# Fitting a minibinder to 3-hydroxyacyl-CoA dehydrogenase

A surface that mixes small hydrophobic side chains with charged ones is awkward to cover, because shutting out water helps the first kind and can leave the second without partners. This site on an Actinomycetes 3-hydroxyacyl-CoA dehydrogenase, formed mostly by strands, poses that problem to an 87-residue minibinder. All structures and binding effects here are computed, not measured.

Target sequence: MTTTLNEYFAPQPTSAAELPDPVPLLRSLTQGALEVLAGVREVDQLARWFSEDAFRALVTRANLSARARSARNQAPTRPSFQILSIRESAPVDNVIEAVVVVAGPGRTRAVAIRLEGFDGRWRASSLAIL

Starting binder: MSIRKLDDGSYEVRFKVVLPARKDPSKTKELTLVYRVPPEPKGNSARLKIVPGSDDDDEEDYGGPEELARAFPILRRRAVAAVRALQ

Here is the predicted structure of the unmutated complex.
């Protein structure tokens, strides 16, 4: 009977086929994360799109970036970049793992994002800027 | 590659990647790719988390972003296979 109360209230996997195209979200999270690291976006603006653990990791990375800018006597500056490519894979039905390759001044970086579909929406369970 | 079993029965599989800077090959960046693999993995169900060796944020141009992008699904398969071999 209860398949328990926890099962009724646990996150329910949502197939990628039943969710919106992830590419606009991948672009937005890439831009938002780069802006957070640059110090021109408040990290809390992204909180609803991240799992708890992934959000904490982003906060930690943002704090490290802010300390590095301070040590270099640099003010926050809006990042300039162009997305060159997005490579996606679907390791399981409710998951997209993607790498967004971004070109900025003087270097090219990879942004690795894992999106998980639960309860009718995408949420990033991992985001790393390489 | 290293593997350890976590308290919840899942596994943590780590791969270390070293990227030299393009303009100064003596300068390197180390990345640890961490895959969380459930105890009875289905398909390629490993979860990737990348943990940099340090966040240097130094504007240096390290090689390999396209090669890393191609490697991620390959390393996920290896992580799952390694866990299955322990069982």
């Amino acid at each position: 009977m209860t398949t328990t109360l926890n099962e009724y209230f646990a996150p329910q996997p949502t197939s990628a086929a039943e969710l919106p195209d992830p590419v606009p979200l991948l672009r937005s999270l890439t831009q938002g994360a780069l802006e957070v690291l640059a110090g021109v976006r408040e990290v809390d603006q992204l909180a609803r799109w991240f799992s708890e653990d992934a959000f904490r990791a982003l906060v930690t990375r943002a704090n490290l970036s802010a300390r590095a800018r301070s040590a270099r006597n640099q003010a926050p500056t809006r990042p300039s970049f162009q997305i060159l490519s997005i490579r996606e894979s679907a390791p399981v039905d409710n998951v997209i793992e993607a790498v967004v390759v971004v070109a900025g001044p003087g270097r090219t970086r990879a942004v690795a994002i894992r999106l998980e579909g639960f309860d009718g929406r995408w949420r990033a369970s991992s985001l790393a800027i390489l | 590659m290293s593997i350890r079993k976590l308290d919840d029965g899942s596994y943590e599989v780590r791969f270390k990647v070293v990227l030299p800077a393009r303009k100064d090959p003596s300068k390197t960046k180390e990345l640890t790719l961490v895959y969380r693999v459930p105890p009875e993995p289905k398909g390629n169900s490993a979860r990737l988390k990348i943990v940099p060796g340090s966040d240097d944020d130094d504007e240096e141009d390290y090689g390999g972003p396209e090669e890393l992008a191609r490697a991620f699904p390959i390393l996920r398969r290896r992580a799952v296979a390694a866990v299955r071999a322990l069982q």

Each variant makes replacements in the binder and is compared with the working design, the best so far. Replacements carry forward only where stated.

## Binder loops and strands

Is binding tighter or looser after D55W?

Prediction: Looser. Binder Asp55 sits in a loop against target Leu64. The tryptophan variant cannot be placed reliably, so its contacts offer no explanation.

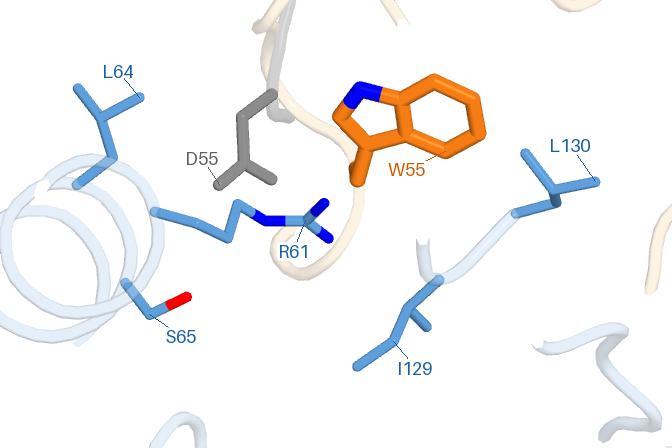
D55W near target Leu64 and Ser65, with the old side chain gray, the new one orange and target residues blue. Each close-up shows one of several predicted models, with close polar atoms joined by dashes; a bond that most other predictions lack is treated as absent in the text.

How is binding affected by I50F?

Prediction: Very negatively. Ile50, on a binder strand, rests against target Ala128 and Leu130. With phenylalanine no dependable arrangement emerges, suggesting that the ring is too bulky for this spot.

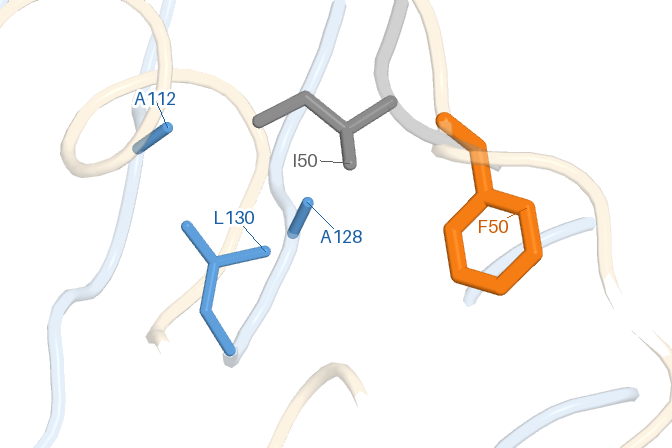
I50F laid onto the earlier pose, beside target Ala112, Ala128 and Leu130.

Is the effect of P20K+N44D+S45A on affinity positive, negative or null?

Prediction: Strongly positive, and all three replacements enter the working design. Binder strand position 20 has no lasting target contact before or after. In a binder loop, Asp44 only grazes target Pro91, where asparagine lay closer, and position 45 stays peripheral.

Farther away, binder Asp57 trades a hydrogen bond to target Ser65 for salt bridges with Arg107 and Arg109, and binder Glu59 pairs with target Arg72. These charge pairs may explain the gain, but no single replacement can be credited.

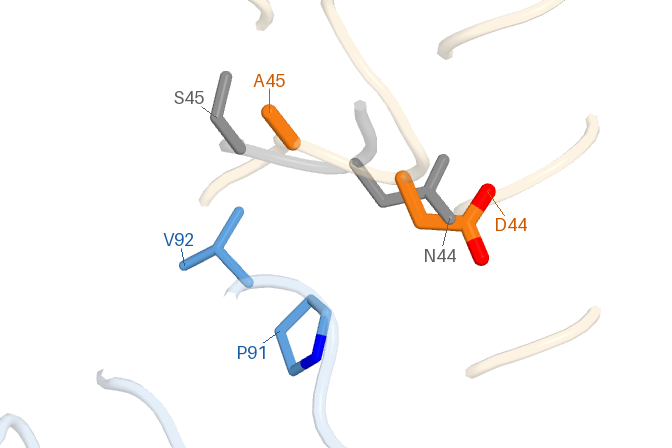
N44D+S45A beside target Pro91 and Val92.

Does D55P+E66M+R70Y bind at least as well as the working design?

Prediction: No, it falls far short. Binder Pro55 largely loses touch with target Leu64. On the binder helix, Met66 still meets target Val101 but lacks glutamate's hydrogen bond to Ser85, while Tyr70 takes over arginine's contact with target Arg87. Salt bridges to target Glu116 and Arg107 also disappear, perhaps outweighing new links to Arg61, Ser65 and Arg114.

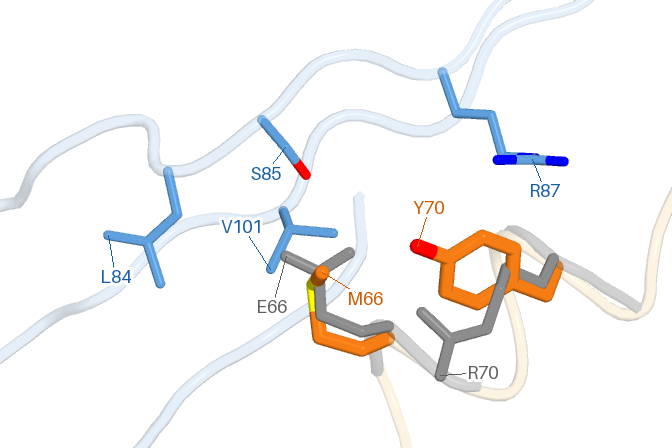
E66M+R70Y near target Ser85, Arg87 and Val101.

What does R47Y do to complex formation?

Prediction: Complex formation is disfavored. Binder strand residue Arg47 lies against target Arg114 despite their like charges, and forms a salt bridge with target Glu116. Tyrosine keeps the packing but loses the bridge, which apparently matters more than any repulsion relieved.

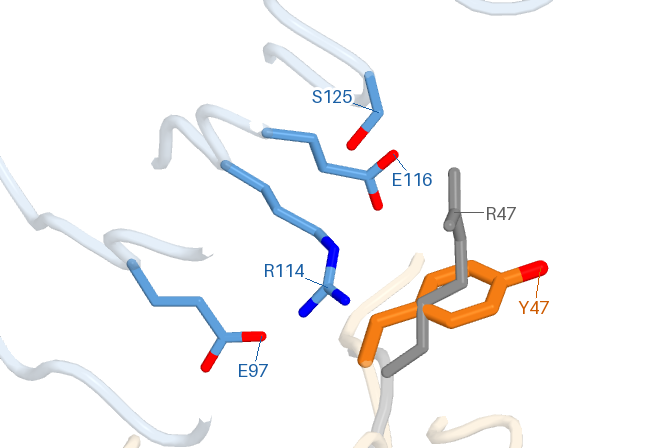
R47Y beside target Arg114 and Glu116.

Does K29L make binding tighter or looser?

Prediction: Much looser. Lys29, on a binder strand, hydrogen-bonds to the backbone of target Leu130. Leucine's side chain has no donor and finds no lasting contact. The salt bridge from binder Glu59 to target Arg72 also goes, so the cost may extend beyond this position.

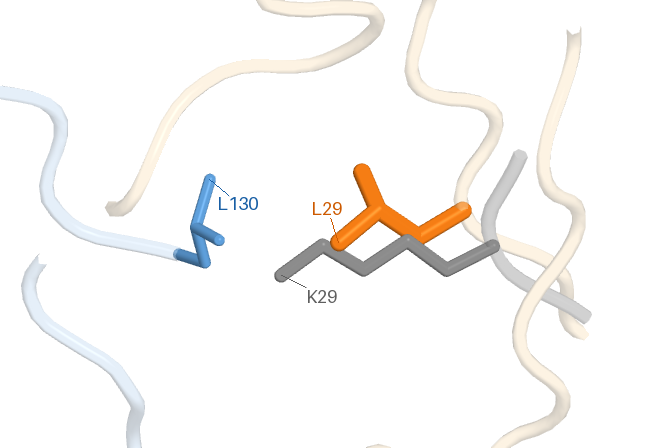
K29L beside target Leu130.

## The acidic loop, the helix and the strand at target Leu130

How does D58Y+E59Y+A69D affect binding?

Prediction: Very negatively. In the binder's acidic loop, Asp58 skims target Arg72, while Glu59 pairs with that arginine and leans on target Arg107. Binder Ala69 sits against target Val99. The variant has no trustworthy placement. Removing a charge pair and pressing a carboxylate against valine are both plausible causes.

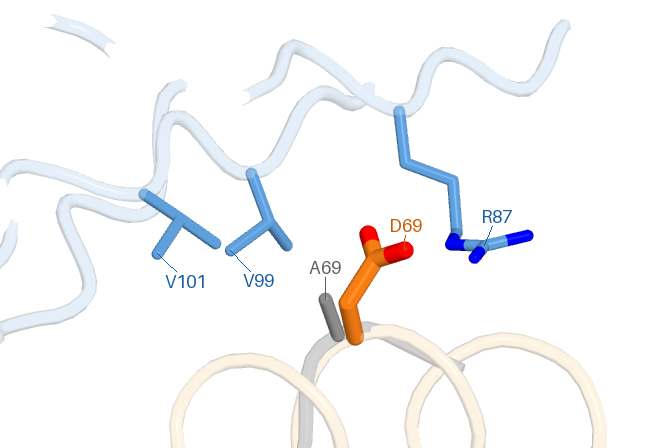
A69D laid onto the earlier pose, near target Arg87, Val99 and Val101.

Is L31P positive, negative or neutral for affinity?

Prediction: Negative. Binder Leu31 nestles against target Leu130, which proline scarcely reaches. Lost hydrophobic contact is a likely cause, and proline may also distort the binder strand.

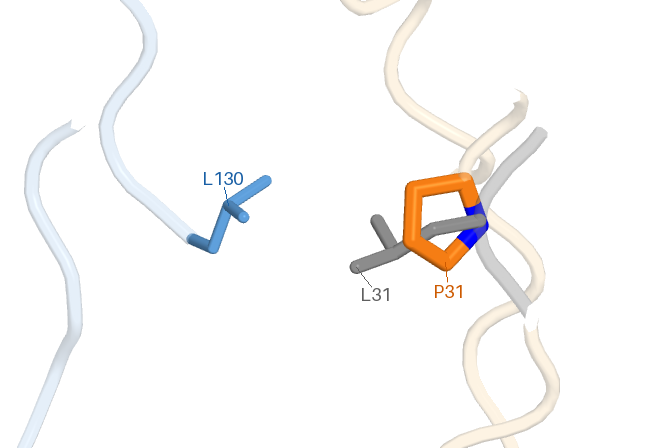
L31P beside target Leu130.

Can D55E+E59L+R76H match the working design?

Prediction: No, it misses by a wide margin. Binder helix residue Arg76 hydrogen-bonds to target Ser89, lies against Pro91 and forms a salt bridge with Glu97. Histidine is shorter and mostly neutral. In the binder loop, Leu59 cannot pair with target Arg72, and Glu55 lengthens the side chain beside target Leu64. The modelled placement is too uncertain to show which contacts survive.

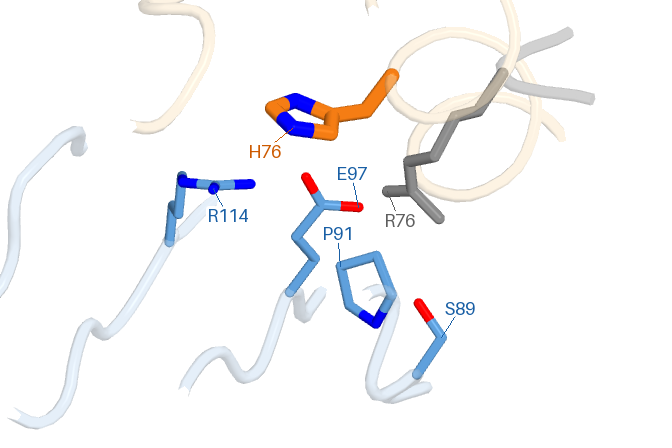
R76H near target Ser89, Pro91 and Glu97.

How does complex formation fare with R70S?

Prediction: It is disfavored. Binder Arg70 rests against the like-charged target Arg87. Serine hydrogen-bonds to that residue instead, and binder Glu66 gains a salt bridge to it. These contacts look helpful and do not readily explain the result, though the long side chain's packing may matter.

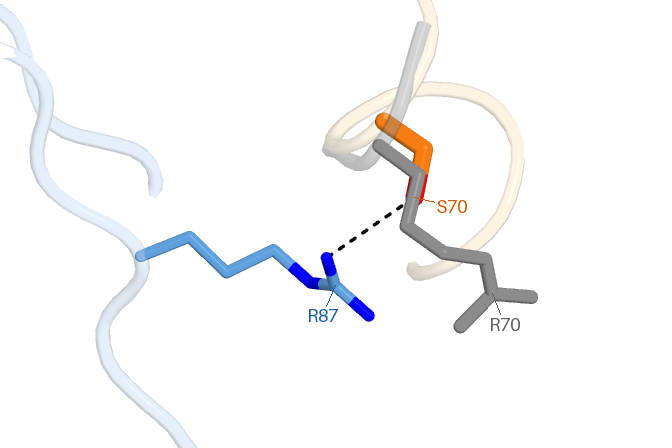
R70S beside target Arg87.

Is binding tighter or looser with E59D+E60D+R76E?

Prediction: Far looser. The binder's loop acids shorten at position 59, which pairs with target Arg72, and at 60, which brushes target Arg107. Binder position 76 takes on the same charge as its former partner, target Glu97. Repulsion is a reasonable suspect, but no reliable complex emerges to confirm it.

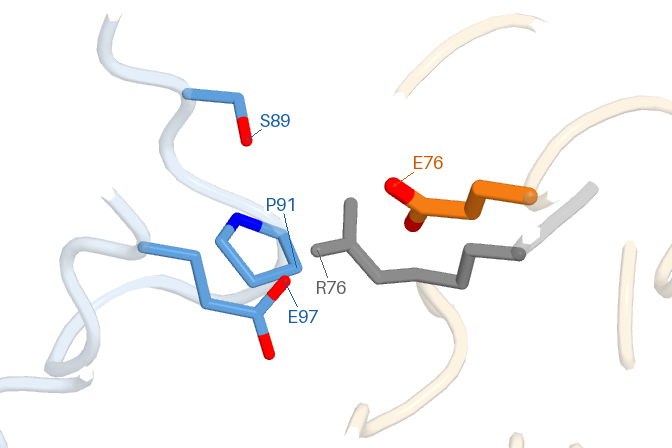
R76E near target Ser89, Pro91 and Glu97.

How is binding affected by D57E+E60K+E66W?

Prediction: Negatively. Binder Glu57 keeps a backbone hydrogen bond with target Arg72 but leaves Arg107 and Arg109 for Arg61, Ser65 and Ala68. Binder position 60 remains marginal. Binder Trp66 retains contact with target Ser85 and Val101 and adds Leu84 and Thr108. The extra packing may fail to repay the loss of aspartate's salt bridges.

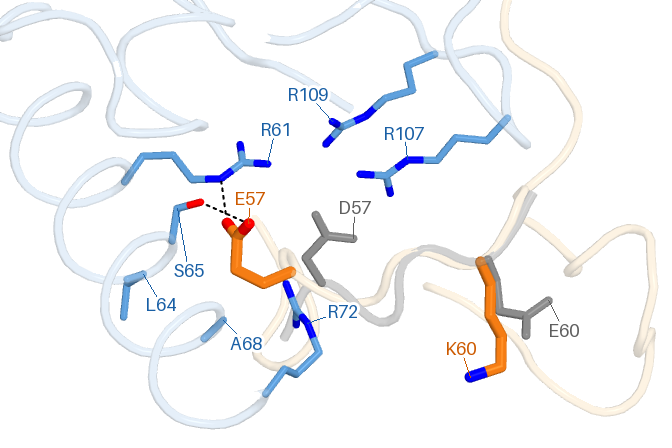
D57E+E60K near target Arg61, Ser65, Arg107 and Arg109.

Is the effect of L31V on affinity positive, negative or null?

Prediction: Negative. Like leucine, binder Val31 lies against target Leu130, so the contacts leave the decline unexplained. Leucine's longer reach may give a better fit, consistent with the proline result.

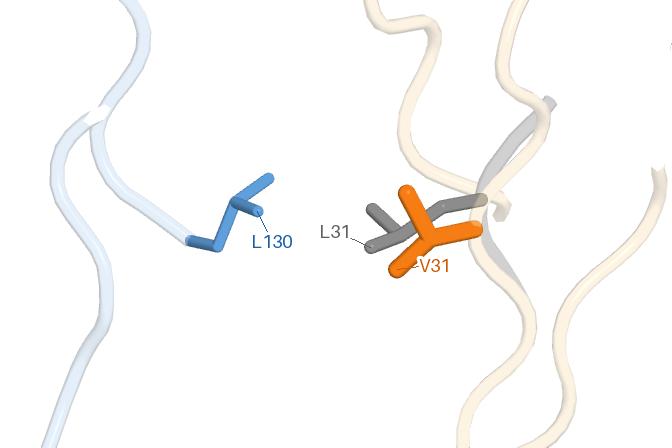
L31V beside target Leu130.

## The helix face and its neighboring loop

Is the P65L variant at least as good as the working design?

Prediction: Yes, it surpasses it, and the replacement is kept. On the binder helix, Pro65 touches target Thr108 and Arg109. Leucine preserves these contacts and also reaches Ala110, probably covering the target's nonpolar surface more fully.

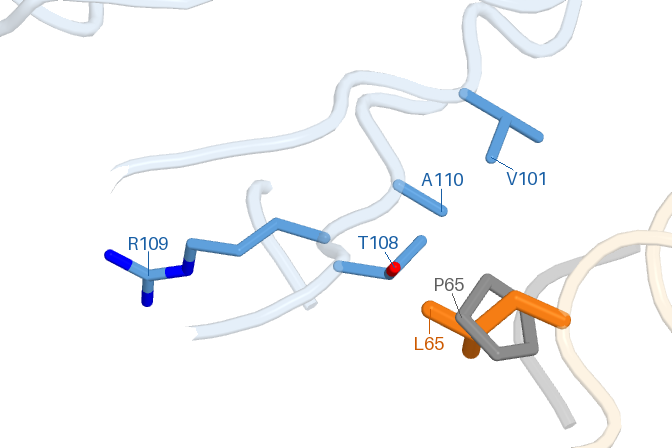
P65L beside target Thr108, Arg109 and Ala110.

What happens to complex formation with D57Y+E60D+E66Y?

Prediction: It is strongly disfavored. Binder Tyr57 loses the salt bridges to target Arg107 and Arg109, while binder Asp60 stays peripheral. Binder Tyr66 meets target Leu84 and Val101 and makes a backbone hydrogen bond with Arg87, but gives up glutamate's bond to Ser85 and charge pairing with Arg87. The binder shifts, and its Glu59 parts from target Arg72. Lost charge pairing probably contributes.

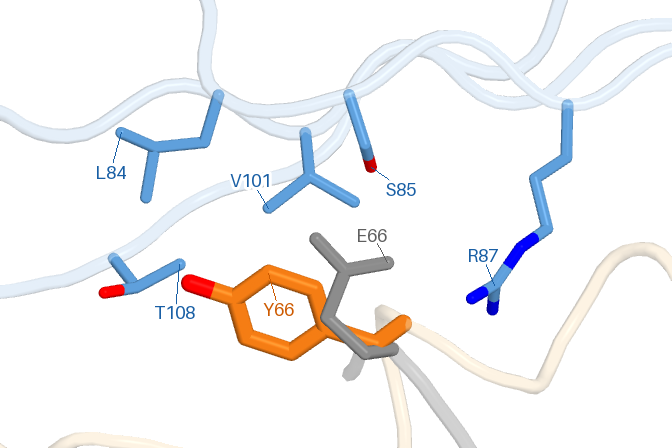
E66Y near target Leu84, Ser85, Arg87 and Val101.

Is binding tighter or looser after D57Y alone?

Prediction: Looser. Binder Tyr57 settles against target Ala68, abandoning aspartate's salt bridges with target Arg107 and Arg109. This suggests that the acid matters in its own right. The drop is smaller than with D57Y+E60D+E66Y, so the other replacements together seem to add harm.

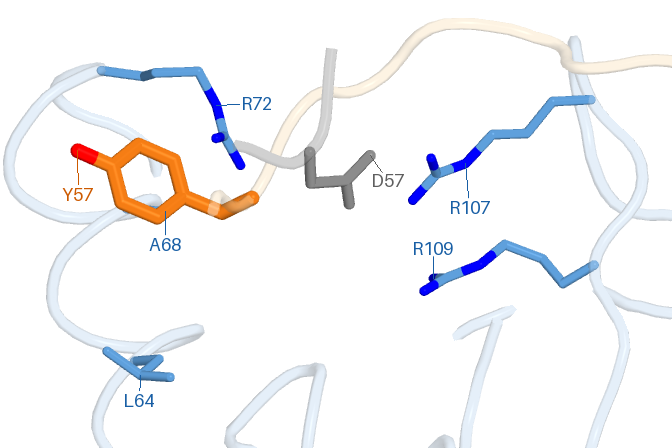
D57Y near target Ala68, Arg107 and Arg109.

How does R76F affect binding?

Prediction: Very negatively. Binder Phe76 still covers target Pro91 but loses the hydrogen bond to Ser89 and the salt bridge with Glu97. Packing alone appears insufficient here, and a need for arginine's reach and charge also fits the histidine and glutamate variants.

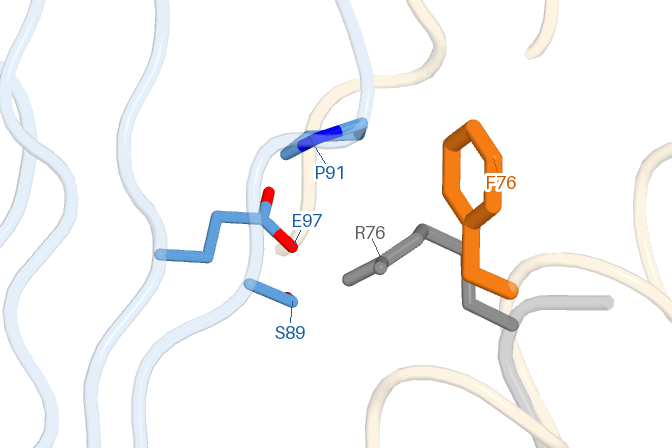
R76F beside target Ser89, Pro91 and Glu97.

## The whole interface

The best design carries P20K+N44D+S45A+P65L. It is predicted to bind far better than the start, with a confidently modelled interface.

Final binder: MSIRKLDDGSYEVRFKVVLKARKDPSKTKELTLVYRVPPEPKGDAARLKIVPGSDDDDEEDYGGLEELARAFPILRRRAVAAVRALQ

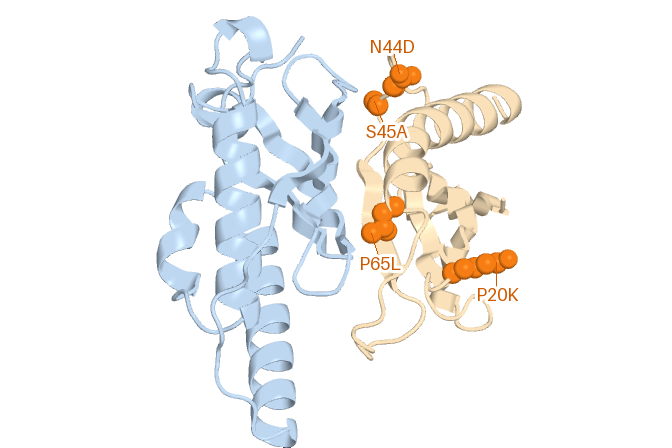
The final complex, target pale blue and binder pale orange, with side chains that differ from the start as orange spheres.

The predictions favor closely fitted hydrophobic contacts supported by specific charge pairs. On the binder strands, Leu31 and Ile50 suit the patch around target Leu130. On the binder helix, Leu65 reaches target Ala110, while Ala69 and Phe72 cover target Val99.

Among polar binder residues, they favor Arg76 for target Ser89 and Glu97, Arg47 for target Glu116, and Lys29 for the backbone of target Leu130. The binder's Asp57, Glu59 and Glu66 supply acids for the target's arginines, although only Asp57 is tested alone.

The predictions argue against trading these polar partners for hydrophobic bulk, putting phenylalanine at binder position 50 or shortening binder Leu31. They also discourage removing binder Arg47 or Arg70 merely because a target arginine is nearby.